User: The target is a bacterial transcriptional regulator of the PadR family. What is its binding site like, and how does my starting minibinder sit on it?

Target: MSGKGLGDLERLALLAVLRLGDQAYAVSVRREIAEHTGRAASRGAVFVTLDRLERKGYLRSHMSEPTPERGGKAKRMFQVQASGIEALSTSLREIRELTRGLQVEGLPEWATS

Starting binder: PPPSPEEEEERFDEEFDSIFEEALEGNGAEAEERFERFLREQGVSEEEFEEEMRALRAFLAER

Predicted structure:
């Protein structure tokens, strides 16, 4: 759990970066999460989460080319590292194994079969 | 024509991102003060202000 497990927003951010490909930076990641899950994570929380994932080695970043729209400032673009894939795989497997076979009213069958 | 609500949100998002990135490059105290001023000038809710300030402070403390 501590130091090894992914937090909820970390898992969503890793998935969002994978979905975005070469378009992933803090703004697009936050929007991707909201569009697919309805979860409106705060802008600061997403930024801190991405920075933390990079410091853990799960993401790598590079600066994009500056554009006039940002006053000449570059965007920090993110890519998922192999270690991030491993962490995400472990997290998703853990969720899958605990949800397998649950029979609880309100849980959809696709989530528990 | 005046910017749509979506265009205004995009501008806010991009400026927010830019200020946080500057915190990575600069003096933490100056970054916190500039960010506070930005949020106040934008008129965000008190709840949003406290949440975002907490996030920046946590970010700076982890560095």

Expert: The target's site has a largely nonpolar patch, made of Val27, Gly44, Ala45, Phe47 and Val48. Around it lie Tyr25, Ser42, Asp51, Met63 and many basic residues, including Arg31, Arg43, Arg70 and Arg76. The binder is strongly acidic and lays its first and third helices across this surface. All structures and mutation outcomes here are computed predictions, not measurements.

User: In the binder's first helix, Glu14 hydrogen-bonds to target Tyr25 and pairs with Arg70, while Glu22 pairs with target Lys73. Is the E14L/E22D mutant worse at binding than the starting baseline?

Expert: Yes, it is predicted to be worse. Leu14 only grazes target Arg70 and Lys75, and the shorter Asp22 finds no lasting partner. Lost polar contacts probably explain this, though the two mutations' effects cannot be separated.

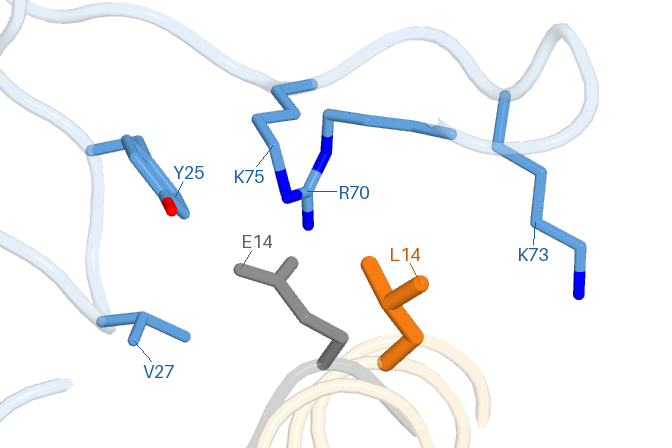
E14L, with the old side chain in gray, the new one in orange, and target residues including Tyr25, Arg70 and Lys75 in blue. In every panel, a dashed line is a polar contact in that particular model; the description keeps to bonds found in a majority of the models.

User: Binder Glu62, in the third helix, forms salt bridges with target Arg52 and Arg55. Would E62S be worth keeping?

Expert: No, predicted binding declines. The binder is no longer placed with confidence, plausibly because a short, neutral serine cannot hold this end of the helix against the arginines.

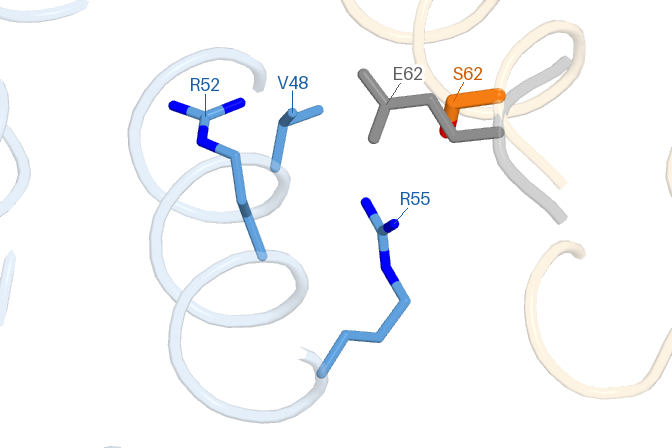
E62S beside target Val48, Arg52 and Arg55.

User: Binder Phe20, in the first helix, rests on target Gly44 and Phe47, and Glu51, in the third, on target Ser42. Which way does affinity move with F20H/E51V?

Expert: Downward, in the prediction, and no reliable arrangement of the complex emerges. The more polar histidine may suit that nonpolar patch less well, but Val51 could also contribute.

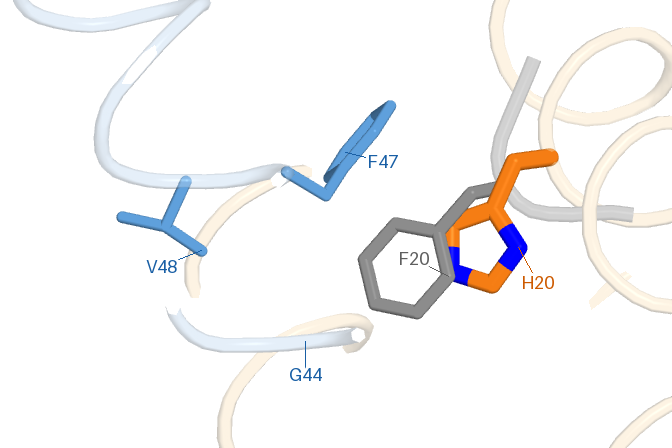
F20H beside target Gly44, Phe47 and Val48.

User: Ala55, in the binder's third helix, touches target Gly44, and Glu62 still pairs with the target's arginines. Is A55W/E62S worse than the baseline?

Expert: No, it is predicted to bind far better, and it becomes the baseline. Trp55 spreads over target Gly44, Ala45 and Val48 and hydrogen-bonds to Ser42. Ser62 just brushes target Arg55, while binder Arg63 gains a salt bridge with target Asp51, despite nearing the positive Arg55. Since E62S alone hurts, the gain points to tryptophan, whose broad ring probably covers surface that alanine leaves open.

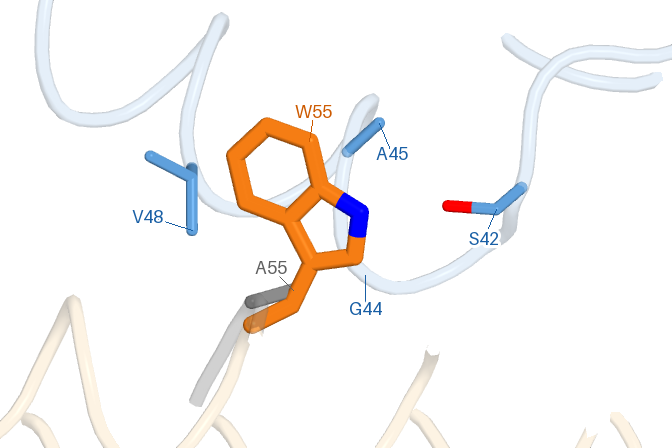
A55W beside target Ser42, Gly44, Ala45 and Val48.

User: Binder Asp17, in the first helix, touches target Val27, and Phe59, in the third, lies against target Phe47, Val48 and Asp51. Is D17K/F59Y worth adopting?

Expert: No, predicted binding falls sharply, and the binder's placement becomes uncertain. Lysine brings positive charge toward a basic surface, and tyrosine adds a hydroxyl that may be hard to bury. Either could be responsible.

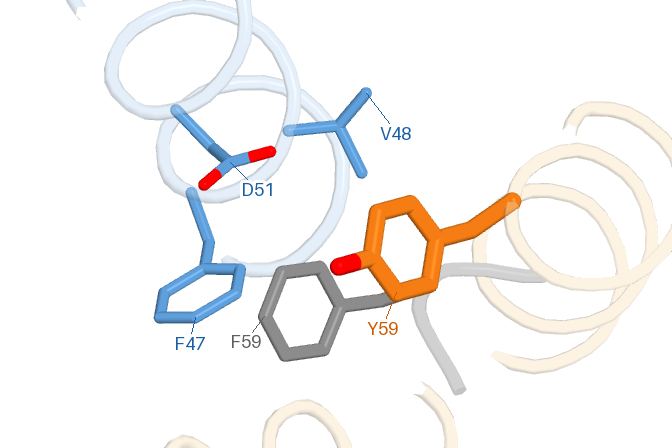
F59Y beside target Phe47, Val48 and Asp51.

User: Binder Glu14 engages target Tyr25 and Arg70, and nearby Phe16 leans on target Arg43 and Gly44. Where does E14K/F16A take affinity?

Expert: Steeply downward, by the prediction, with no dependable structure to inspect. Reversing a charge beside target Arg70 and removing an aromatic ring are both plausible causes.

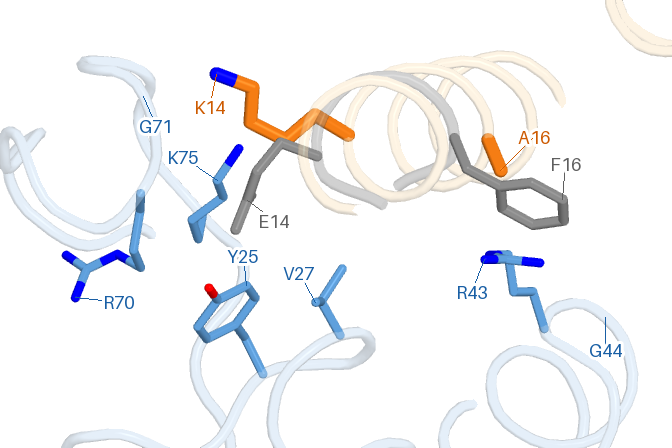
E14K/F16A with target residues including Tyr25, Arg43, Gly44 and Arg70.

User: Asp13, in the binder's first helix, touches target Val27 and bridges Arg31 and Arg43. Does the D13Y mutant bind less well than the baseline?

Expert: Yes, modelled binding is weaker. Tyr13 contacts target Ala26, Val27, Arg43 and Phe47 and hydrogen-bonds to the Arg43 backbone. The binder shifts, gaining some contacts elsewhere, but its Glu14 leaves target Tyr25 and its Phe20 leaves target Gly44. The new contacts apparently do not repay the lost salt bridges and the displacement.

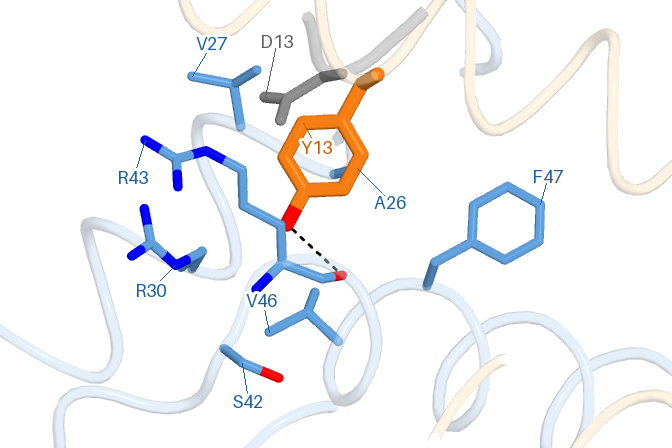
D13Y, with the old binder overlaid on the new pose, near target Ala26, Val27, Arg43 and Phe47.

User: Binder Asp17 sits against target Val27. Would the conservative mutation D17E be worth keeping?

Expert: No, computed binding declines. Glu17 keeps that contact and reaches target Lys75, but binder Glu14 again loses target Tyr25, and binder Phe20 loses target Gly44. The charge is unchanged, so the added length probably unsettles the neighbors.

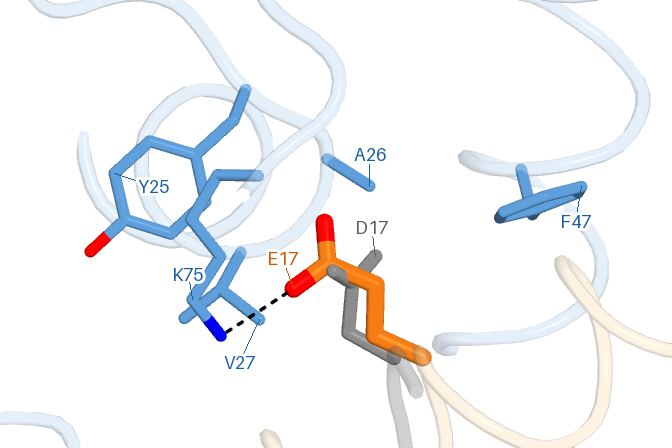
D17E with target residues including Tyr25, Val27 and Lys75.

User: Binder Phe20 covers target Gly44 and Phe47. Which direction does affinity move with F20L?

Expert: Far downward, in the prediction. Leu20 retains target Phe47 but not Gly44, and binder Glu9 and Glu48 lose their salt bridges to target Arg43. Being hydrophobic seems insufficient here; the flat ring likely supplies the fit.

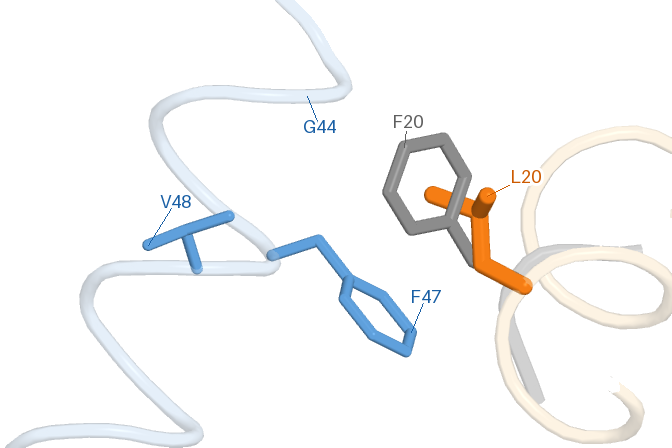
F20L beside target Gly44, Phe47 and Val48.

User: Phe12, in the binder's first helix, lies against target Arg43. Is F12L worse than the baseline?

Expert: Yes, it is expected to bind worse. Leu12 makes no consistent contact with the target. An aromatic face can lie along an arginine side chain, and leucine is probably a poor substitute for that.

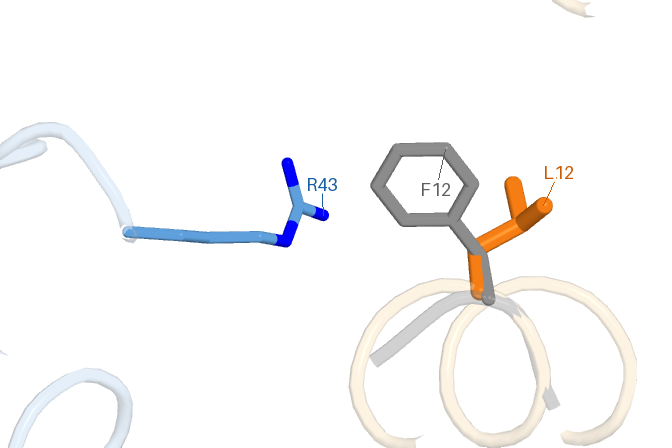
F12L beside target Arg43.

User: Early in that helix, binder Glu9 pairs with target Arg43, while Phe20 meets target Gly44 and Phe47. Should E9G/F20N be kept?

Expert: No, predicted binding drops greatly. Gly9 scarcely reaches target Arg31, and Asn20 touches only target Phe47. Binder Phe16 also loses target Gly44, and binder Glu52 loses its bond to the target's Arg43 backbone. Given F20L, removing the ring could suffice, although glycine may also loosen the helix.

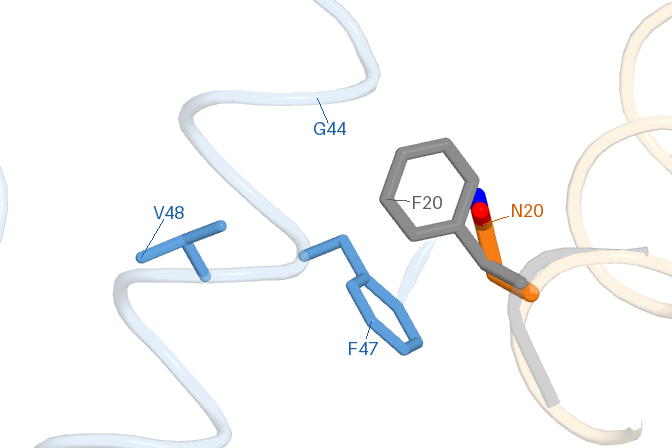
F20N beside target Gly44, Phe47 and Val48.

User: F12D puts an acid where binder Phe12 meets target Arg43. Which way does affinity go?

Expert: Predicted affinity goes sharply down. Asp12 forms no lasting contact, and binder Glu9 loses its salt bridge to that arginine. Together with F12L, this suggests that the ring's reach and shape matter, and that an opposite charge nearby does not guarantee a salt bridge.

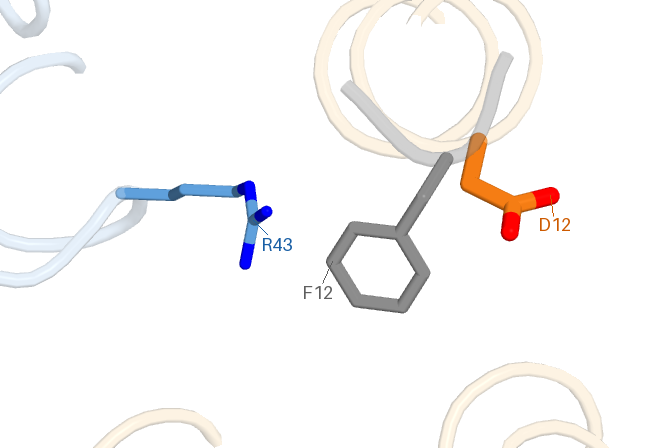
F12D beside target Arg43.

User: Glu52, in the binder's third helix, hydrogen-bonds to the backbone of target Arg43 and Gly44. Is E52L a poorer binder than the baseline?

Expert: Yes, far poorer in the prediction, which leaves the binder without a well-defined position. Leucine's side chain cannot accept hydrogen bonds, so the mutation probably removes an anchor for this helix.

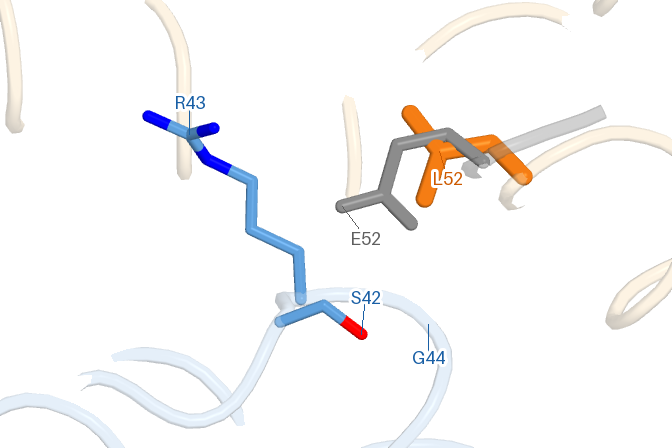
E52L beside target Ser42, Arg43 and Gly44.

User: Glu21, in the binder's first helix, lies against target Arg76 and forms a salt bridge with it. Would E21I be worth adopting?

Expert: Yes, predicted binding improves, and E21I joins A55W/E62S in the baseline. Ile21 settles on target Phe47 and Met63, and binder Ser18 meets target Lys73. Extending the nonpolar contact seems to outweigh losing the salt bridge, along with contacts made by binder Leu24, Glu48 and Glu51.

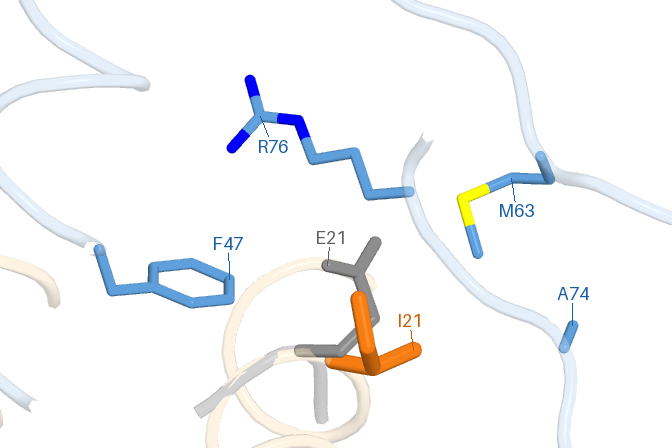
E21I beside target Phe47, Met63, Ala74 and Arg76.

User: Binder Asp13 bridges target Arg31 and Arg43, and Glu14 now bonds to target Tyr25 and Lys75. Where does affinity move with D13L/E14D?

Expert: A long way down, as modelled. Leu13 touches target Val27 and Arg43 but cannot form salt bridges, while Asp14 keeps target Lys75 and loses Tyr25. Binder Asp17 and Ile21 also slip off target Val27 and Phe47, respectively. Lost charge and shortened reach may both contribute.

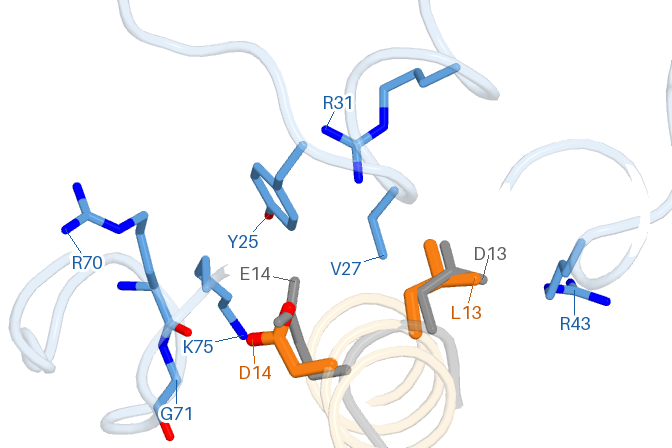
D13L/E14D with target residues including Tyr25, Arg31, Arg43 and Lys75.

User: Binder Trp55 covers target Gly44, Ala45 and Val48, and the binder's terminal Arg63 pairs with target Asp51, close to Arg55. Is W55M/R63M worse than the baseline?

Expert: Yes, it is predicted to be much worse. Met55 touches the same residues as tryptophan, while Met63 only skims target Arg55. Thinner coverage of the patch, the missing salt bridge to Asp51, or both could account for it.

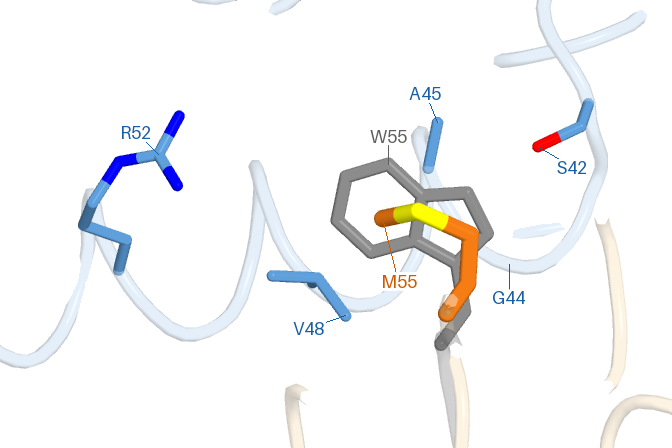
W55M with target residues including Gly44, Ala45 and Val48.

User: Binder Glu9 has a salt bridge with target Arg43. Would E9R be worth keeping?

Expert: Yes, computed binding improves, so it enters the baseline. Arg9 makes only glancing contact with target Arg31, while binder Glu14 and Asp17 gain salt bridges with target Arg70. The benefit may be indirect, as the new arginine's own contacts do not explain it.

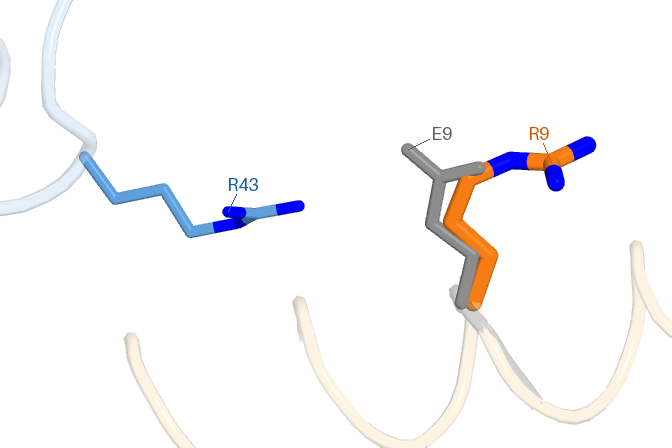
E9R beside target Arg43.

User: Binder Asp17 now touches target Val27 and pairs with Arg70. Which direction does D17N move affinity?

Expert: Strongly downward, in the prediction. Asn17 instead meets target Tyr25 and hydrogen-bonds to the Ala74 backbone. Binder Glu14 also loses its salt bridge to target Arg70, and binder Ile21 loses target Phe47. Asparagine is nearly the size of aspartate, so the missing charge is the likely cause.

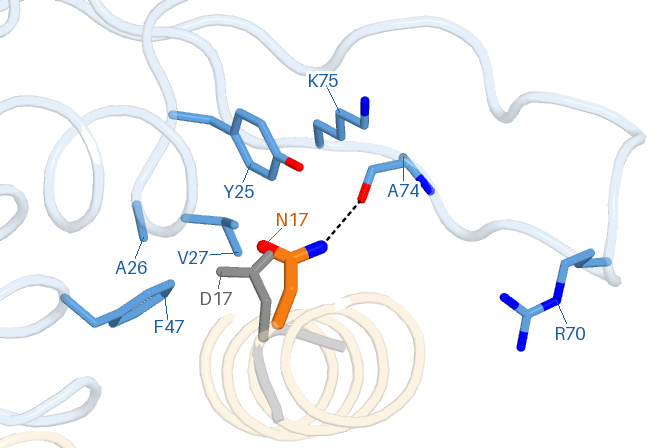
D17N with target residues including Tyr25, Val27, Arg70 and Ala74.

User: Which design comes out best overall?

Expert: The E9R/E21I/A55W/E62S mutant, which is predicted to bind far better than the start and has a confidently modelled interface.

Its sequence: PPPSPEEERERFDEEFDSIFIEALEGNGAEAEERFERFLREQGVSEEEFEEEMRWLRAFLASR

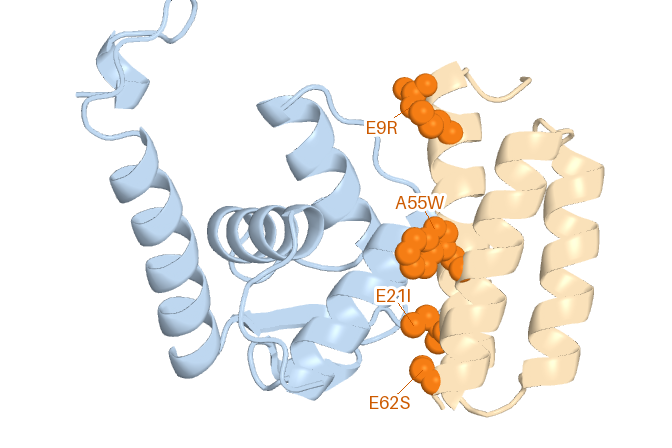
The whole final complex, with the target in pale blue, the binder in pale orange and the side chains that differ from the start as orange spheres.

User: What does this target want from a binder?

Expert: The predictions favor large nonpolar side chains over the target's central patch: tryptophan at binder position 55 across target Gly44, Ala45 and Val48, phenylalanine at 20 on target Gly44 and Phe47, and isoleucine at 21 reaching target Met63. They also favor binder Phe12 against target Arg43. Binder Phe16 and Phe59 extend the packing, and binder Arg63 pairs with target Asp51, though none of these three is mutated alone.

Around that patch, they favor precisely placed acids on the binder: Asp13 for target Arg31 and Arg43, Glu14 for target Tyr25 and Arg70, Asp17 for target Arg70, and Glu52 for the target backbone at Arg43 and Gly44. The case for Glu14 rests on its contacts and on double mutants, while at position 17 both length and charge appear to matter. Not every salt bridge is needed, since the best design gives up those of binder Glu9, Glu21 and Glu62, although removing the last alone is unfavorable.

The changes to avoid, by these predictions, are trading the binder's interface rings for smaller or polar side chains, putting a bulky residue at position 13, and neutralizing or resizing the acids that appear to hold the helices in place.